Interviewer: The target is glucose-1-phosphate adenylyltransferase from flowering plants (Mesangiospermae): MMMGADGYQTDAEIASLLENGKVPIGVGENTKIRKCIIDKNAKIGRNVIIANADGVEEADRPEEGFYIRSGIVVVVKNATIKDGTVI

The starting nanobody, numbered sequentially along its chain, is: QVQLQESGGGLVQAGGSLRLSCAASGFTVSSDLMGWYRQAPGKEREFVAWIFSNGNLLYADSVKGRFTISRDNAKNTVYLQMNSLKPEDTAVYYCARRVRGRSPGDIYWGQGTQVTVSS

This is the structural model for those sequences.
Amino acid sequence: MMMGADGYQTDAEIASLLENGKVPIGVGENTKIRKCIIDKNAKIGRNVIIANADGVEEADRPEEGFYIRSGIVVVVKNATIKDGTVI
Amino acid sequence: QVQLQESGGGLVQAGGSLRLSCAASGFTVSSDLMGWYRQAPGKEREFVAWIFSNGNLLYADSVKGRFTISRDNAKNTVYLQMNSLKPEDTAVYYCARRVRGRSPGDIYWGQGTQVTVSS
Repeated sequence: MMMGADGYQTDAEIASLLENGKVPIGVGENTKIRKCIIDKNAKIGRNVIIANADGVEEADRPEEGFYIRSGIVVVVKNATIKDGTVI
Repeated sequence: QVQLQESGGGLVQAGGSLRLSCAASGFTVSSDLMGWYRQAPGKEREFVAWIFSNGNLLYADSVKGRFTISRDNAKNTVYLQMNSLKPEDTAVYYCARRVRGRSPGDIYWGQGTQVTVSS
């Protein structure tokens, strides 16, 4: 169980939930997440897809609230990913 | 000028099949993320399928195994083959484009094509 909005969770706990297809607390309804690390206090909206849709190994998108390393999307601390976003 | 033109919608009985087409102009479909969303009356527009620029596929759980997204690069067209249709599949289906490497929140939509599945 992860406590999203009112606490923090270890990177390992978040990764385990996402690897097993579960939705961490602070993640909106109907959101699909693959190969993703969600940092402390990040908020993921409804109907979001995180799947490395650009298919890149490396990216820096700080204005968008994430970066990609070795094909893994990392949503940065305190970022908000708005509803309907496709990463 | 960029355009997305859907076709292939219609009325079909449950258990039937339809193939939707999205003909694109002004860009190359293989360079971007192309997909399908749908919106039933009174509901939010929901994800159906994506084909990524590298050819990887993603489906909504509700359609996995019944729907197949594909593209024909020579015709600059994306398809949605819909098999084993159910009344719950009744919706307006929208072709969707997300420009690869650009803002992940910016999705471009076609006009939509109505699919109606009767029981």

All structures and outcomes here are computed predictions, not measurements, and real binding may differ.

The first mutant is F52V, in CDR2, where the binder's Phe52 rests against target Ala51 and Ala53. What happens?

Designer: Predicted binding is greatly reduced, and no reliable pose emerges. The short, branched valine may be unable to reach the alanines that the ring covers.

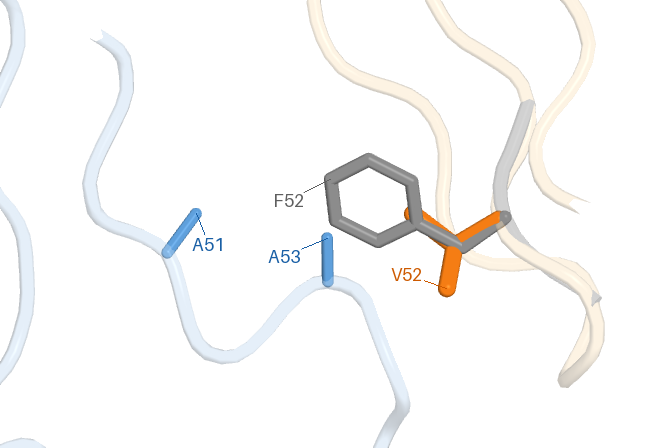
F52V overlaid on the parent pose near target Ala51 and Ala53, with the old side chain gray, the new one orange and target residues blue. The close-ups each come from a single predicted structure, whose polar contacts are dashed; the text goes by what most predictions agree on, which may be fewer bonds.

Interviewer: What about F52L, offering leucine to the same two alanines?

Designer: This too is predicted to be strongly deleterious, with no dependable placement. Hydrophobic character alone apparently cannot replace the ring in this background.

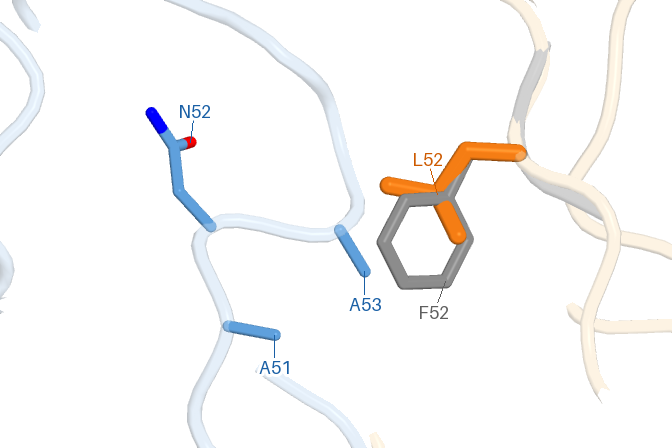
F52L overlaid on the parent pose, with target Ala51, Asn52 and Ala53.

Interviewer: And F52N, which puts a polar amide there?

Designer: Predicted binding is essentially unchanged. Asn52 of the binder hydrogen-bonds to the backbone of target Ala53, binder Asn54 bonds to the backbone of target Gly55, and binder Trp50 meets target Ile49. These contacts may compensate for the ring, but the parent sequence keeps Phe52.

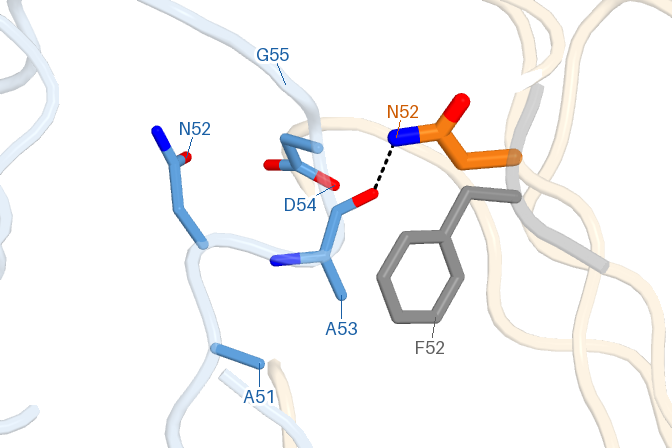
F52N beside the target stretch from Ala51 to Gly55.

Interviewer: In CDR3, Gly105 only grazes target Lys82 and Thr85. What does G105L do?

Designer: It is expected to reduce affinity, and the pose becomes uncertain. Leucine may suit this loop poorly, though the contacts do not show why.

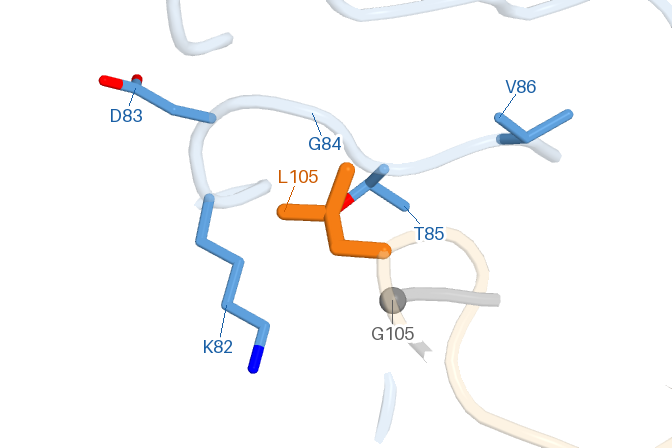
G105L overlaid on the parent pose, with target Lys82 through Val86.

Interviewer: Nearby, binder Ser103 lightly brushes target Arg61 and Glu64. How does S103D fare?

Designer: It is predicted to be neutral and is not kept. The aspartate lies near the like-charged target Glu64, which may cancel any attraction to Arg61.

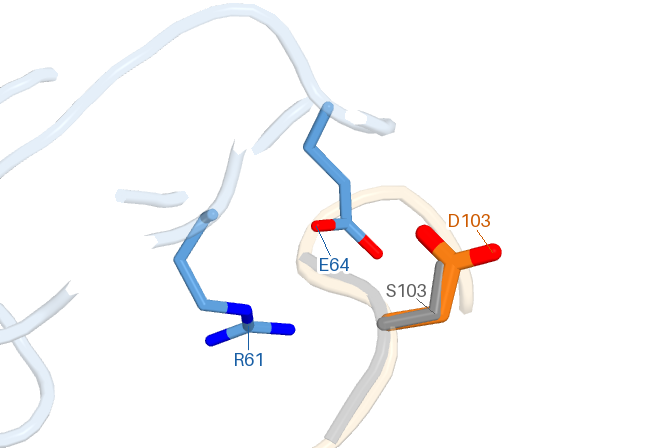
S103D with target Arg61 and Glu64.

Interviewer: Back in CDR2, Ser53 has marginal contact with target Asp54. What about S53K?

Designer: Predicted binding is reduced, without a trustworthy pose to explain it. A nearby acid evidently does not guarantee that a lysine forms a useful salt bridge.

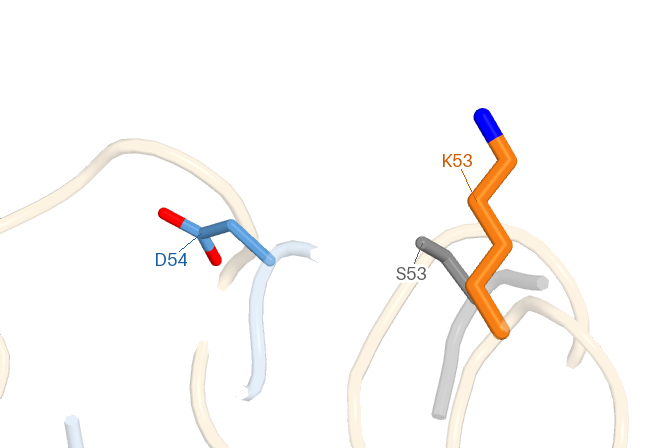
S53K with target Asp54.

Interviewer: Next is W50V+R98A+R100Y. Binder Trp50 and Arg98 both lie against target Val86. Arg98 also bonds to its backbone and forms a salt bridge with target Asp54, while binder Arg100 touches that aspartate and bonds to its backbone. What follows?

Designer: The combination is expected to reduce affinity sharply, and no convincing complex forms. Losing the salt bridge and the cover over target Val86 is a plausible cause, but no single substitution can be blamed.

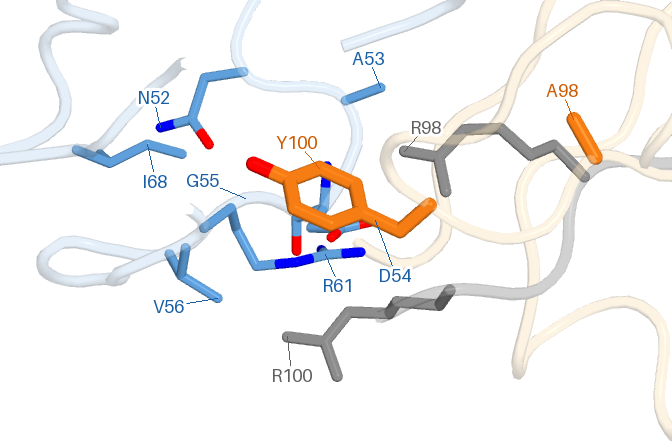
R98A and R100Y overlaid on the parent pose, with target residues including Ala53, Asp54 and Arg61.

Interviewer: The backbone of binder Gly101 hydrogen-bonds to target Asp54. What is the effect of G101P?

Designer: It is predicted to be highly deleterious, leaving the pose unresolved. Proline has no backbone NH to donate and restricts the loop's shape, and either property could break that bond.

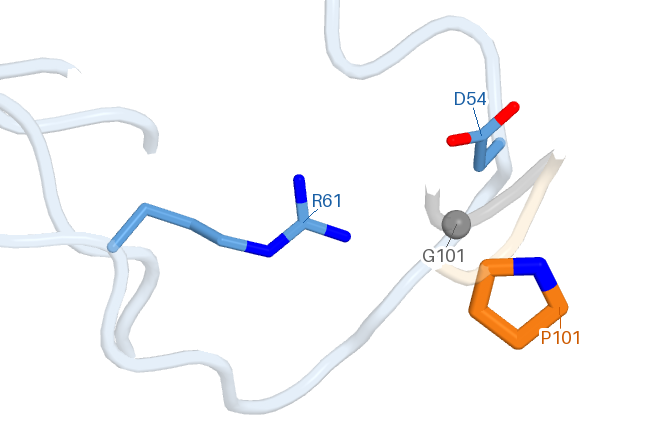
G101P with target Asp54 and Arg61.

Interviewer: And R98W alone, at the arginine that links target Asp54 and Val86?

Designer: Predicted binding is greatly reduced, again without a settled pose. Tryptophan offers surface but no positive charge, which suggests that the arginine's salt bridge and hydrogen bonding matter more than bulk.

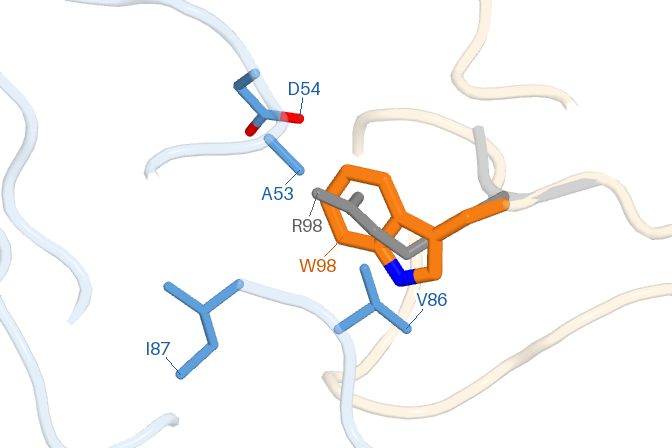
R98W overlaid on the parent pose, with target Ala53, Asp54, Val86 and Ile87.

Interviewer: Leu58 in CDR2 leans on target Lys32. What does L58E give?

Designer: It is predicted to be beneficial, and this mutant becomes the parent sequence. Glu58 forms a salt bridge with target Arg34 and lies against both Arg34 and Ile49. An acid probably suits this basic patch because it pairs with the charge while its methylenes still make contact. In the framework, the Phe47 backbone gains bonds to target Asn30 and Asn47, while binder Glu44 loses its bond to Asn47 and sits near the like-charged target Asp83.

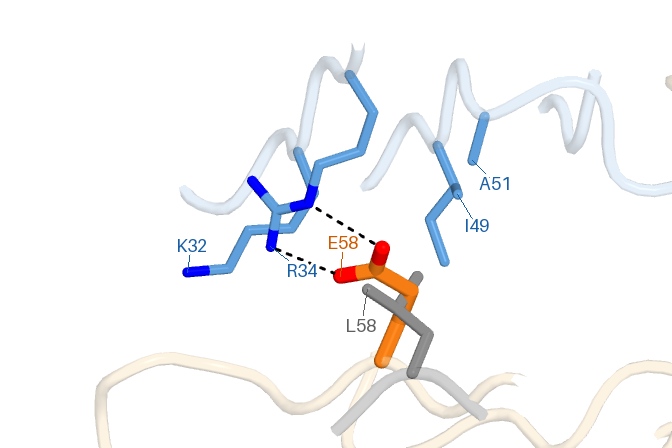
L58E with target Lys32, Arg34, Ile49 and Ala51.

Interviewer: R98N+G101Y+P104Y changes two partners of target Asp54, plus binder Pro104, which nestles among target Glu64, Phe66, Thr85 and Ile87 and shares a backbone bond with Val86. How does it compare?

Designer: It is expected to reduce affinity severely, with no reliable docking. Several CDR3 anchors change at once, probably unseating the loop, though their separate contributions are unknown.

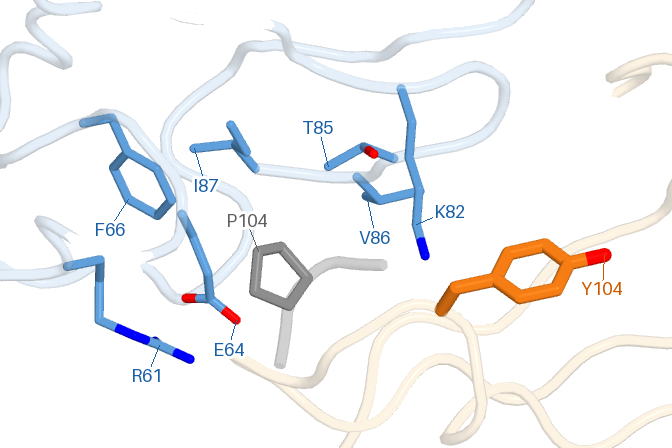
P104Y overlaid on the parent pose, with target residues including Glu64, Phe66, Thr85 and Ile87.

Interviewer: Now take F52L+S53L+R102G. In the parent sequence, Phe52 covers target Ala51 and Ala53, Ser53 has no consistent partner, and Arg102 just skims target Arg61. What is the result?

Designer: Predicted binding is improved, and all three substitutions join Glu58 in the parent sequence. Leu52 contacts target Ala53. Leu53 makes a backbone-to-backbone bond with that alanine and rests on target Asp54, and the Gly102 backbone bonds to target Arg61. Binder Asn54 gains bonds to the backbone of target Ala51 and Asn52, and the backbone of binder Arg45 bonds to target Asn47. Some packing is lost, between binder Arg100 and target Asp54 and between binder Pro104 and target Thr85.

CDR2 may now fit more closely along the target backbone, but no one substitution earns the credit. F52L alone is predicted to be strongly deleterious in the starting design, so its effect seems to depend on its surroundings.

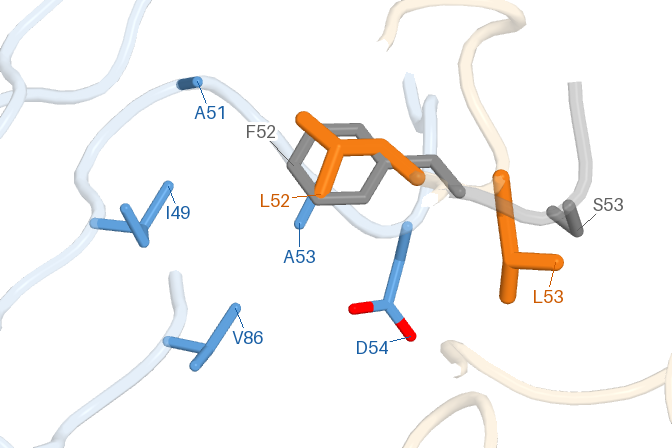
F52L and S53L with target Ile49, Ala51, Ala53, Asp54 and Val86.

Interviewer: With binder Leu52 sitting on target Ala53, what does L52S do?

Designer: It is predicted to be strongly deleterious. Serine hardly reaches Ala53, binder Leu53 loses its backbone bond there, and binder Asn54 loses its bonds to target Ala51 and Asn52. In this version of the loop, leucine seems to hold its neighbors in position.

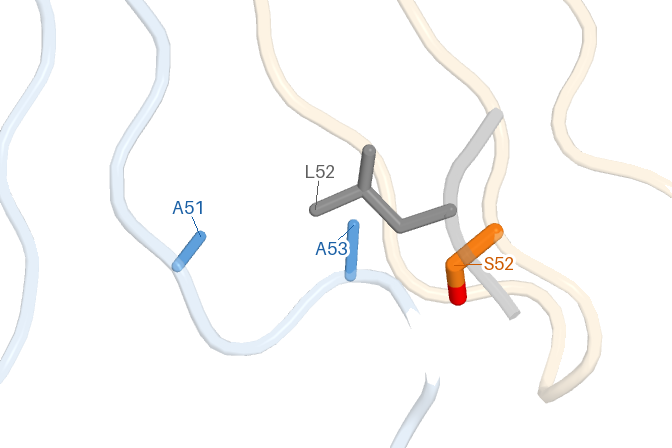
L52S with target Ala51 and Ala53.

Interviewer: Binder Asn54 bonds to the backbone of target Ala51, Asn52 and Ala53. What about N54D?

Designer: Predicted binding is reduced. The aspartate keeps only a faint contact with target Ala53, and binder Glu58 loses its contact with target Ile49. The likely reason is that an amide can donate hydrogen bonds to backbone carbonyls, whereas a similarly sized carboxylate cannot.

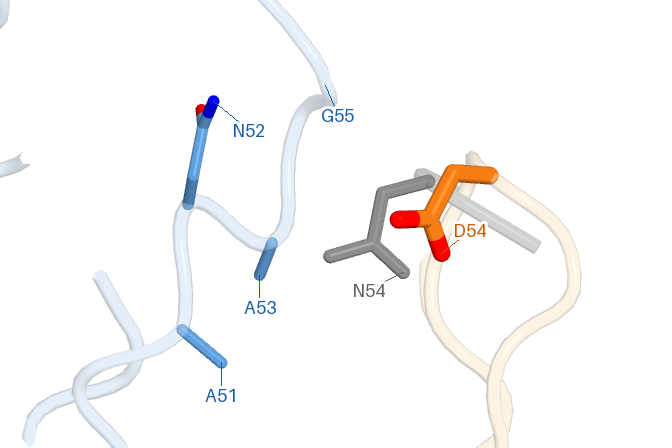
N54D with target Ala51, Asn52, Ala53 and Gly55.

Interviewer: Consider E58Q+Y59W+G102R. Binder Glu58 engages target Arg34 and Ile49, Tyr59 scarcely meets target Lys32, and Gly102 bonds to target Arg61. How does it fare?

Designer: It is expected to reduce affinity greatly, and the binder has no clear placement. Neutralizing Glu58 would remove its salt bridge, but the two larger side chains may also contribute.

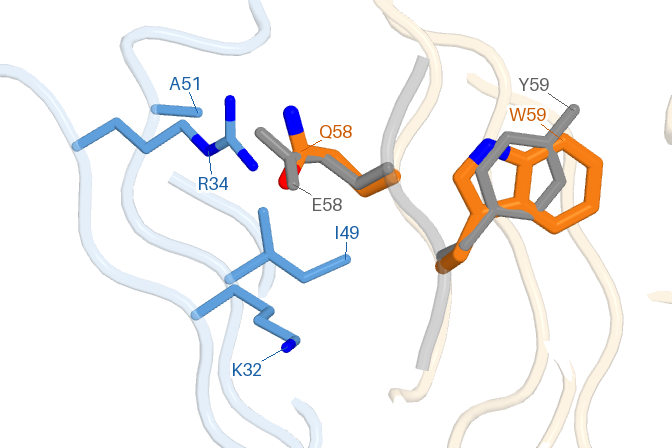
E58Q and Y59W with target Lys32, Arg34, Ile49 and Ala51.

Interviewer: What about L33W+N54M+E58H? Leu33 in CDR1 touches target Ala53, Asn54 bonds to the target backbone, and Glu58 pairs with target Arg34.

Designer: Predicted binding is sharply reduced, with no credible pose. Tryptophan could crowd Ala53, methionine lacks the amide, and histidine lacks the negative charge. This mutant cannot separate those possibilities.

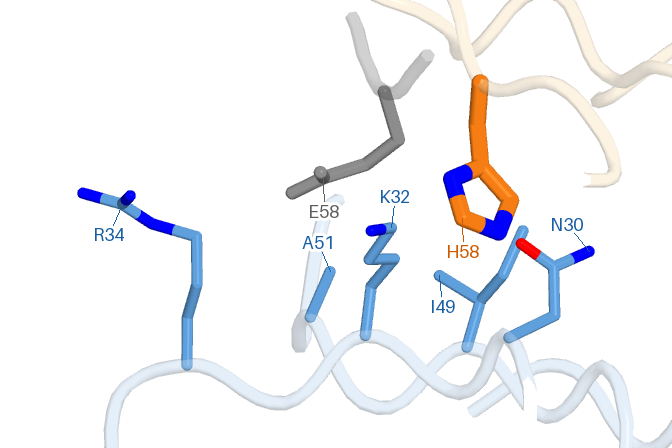
E58H with target Asn30, Lys32, Arg34, Ile49 and Ala51.

Interviewer: L52D+R98Y+G101Y alters the leucine on target Ala53, the arginine spanning target Asp54 and Val86, and the glycine bonded to Asp54. What is predicted?

Designer: It is predicted to be highly deleterious, and the complex is poorly defined. That fits the other mutants that replace Arg98, although any of the three substitutions could contribute.

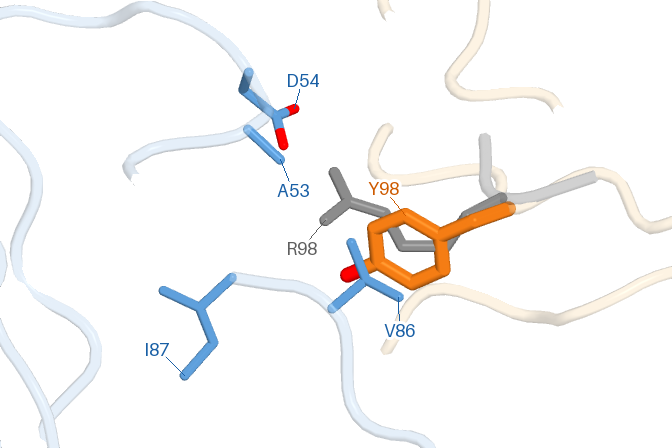
R98Y overlaid on the parent pose, with target Ala53, Asp54, Val86 and Ile87.

Interviewer: G105H returns to the binder glycine at the edge of target Lys82 and Thr85. What happens?

Designer: Predicted binding is about unchanged, so Gly105 stays. Histidine settles against both residues, and binder Pro104 regains contact with Thr85. There appears to be room for a side chain here, but the added contact brings no clear benefit.

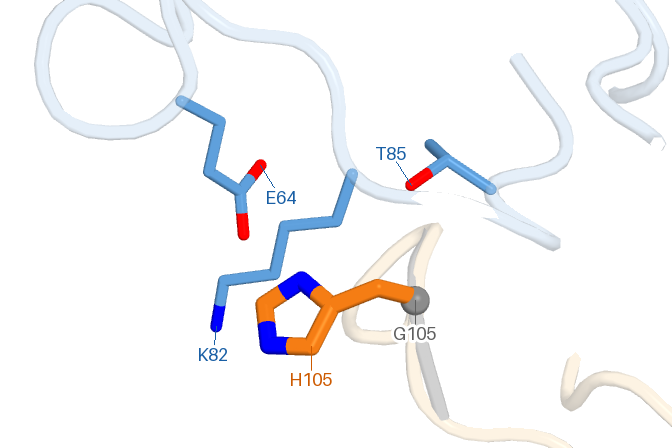
G105H with target Glu64, Lys82 and Thr85.

Interviewer: And L52F+E58L+G105L? It restores the starting residues where Leu52 meets target Ala53 and Glu58 meets target Arg34 and Ile49, and replaces that same glycine.

Designer: It is expected to reduce affinity by a large margin. Phe52 covers target Ala51 and Ala53, Leu58 touches target Lys32, Arg34 and Ile49, and Leu105 meets target Lys82 and Thr85. However, the Arg34 salt bridge is gone, binder Arg45 loses its bond to target Asn47, and binder Phe47 loses its contacts with target Asn30 and Lys32. Extra nonpolar contact seems not to repay these losses, though the substitutions cannot be judged separately.

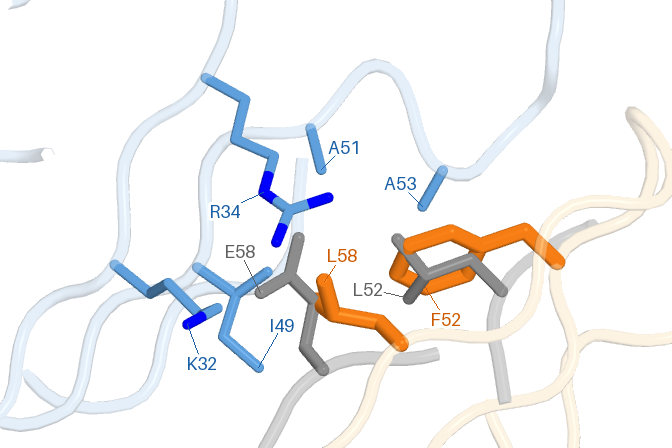
E58L and L52F with target Lys32, Arg34, Ile49, Ala51 and Ala53.

Interviewer: Which design comes out best overall?

Designer: The one carrying F52L+S53L+L58E+R102G. Its predicted binding is greatly improved over the start, with moderate confidence in the modelled interface. Its sequence is: QVQLQESGGGLVQAGGSLRLSCAASGFTVSSDLMGWYRQAPGKEREFVAWILLNGNLEYADSVKGRFTISRDNAKNTVYLQMNSLKPEDTAVYYCARRVRGGSPGDIYWGQGTQVTVSS

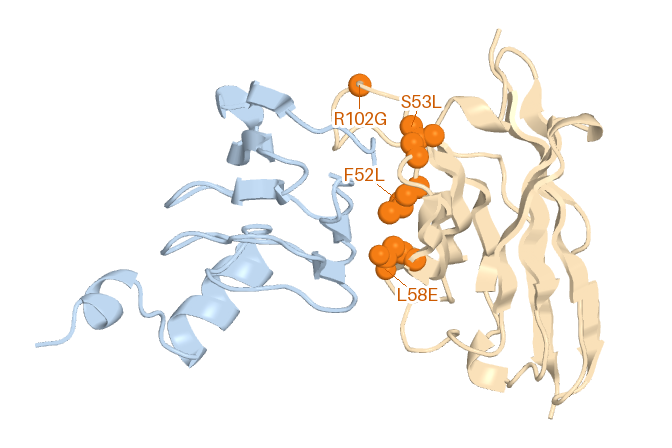
The final complex, with the target pale blue, the binder pale orange and the side chains that differ from the start as orange spheres.

Interviewer: What does this target want from a binder?

Designer: In CDR3, the predictions favor arginine at 98 to span target Asp54 and Val86, and glycine at 101 to offer its backbone to Asp54. Binder Pro104 sits against target Glu64, Phe66 and Ile87, Trp50 covers target Ile49 and Val86, and Leu33 touches target Ala53, although none of these three is changed on its own.

In CDR2, they favor an acid at 58 facing target Arg34 and a hydrogen-bond-donating amide at 54 facing the target backbone. Leucines at 52 and 53 are favored as a set with Gly102. The framework adds salt bridges from Glu44 to target Arg46 and from Asp61 to target Lys32, along with contacts from Phe47.

The predictions argue against replacing Arg98, or placing proline at 101, lysine at 53, aspartate at 54, or valine or serine at 52. Aspartate at 103 and extra bulk at 105 offer no expected gain. Overall, they favor matched charges and well-placed backbone hydrogen bonds over simply covering more surface.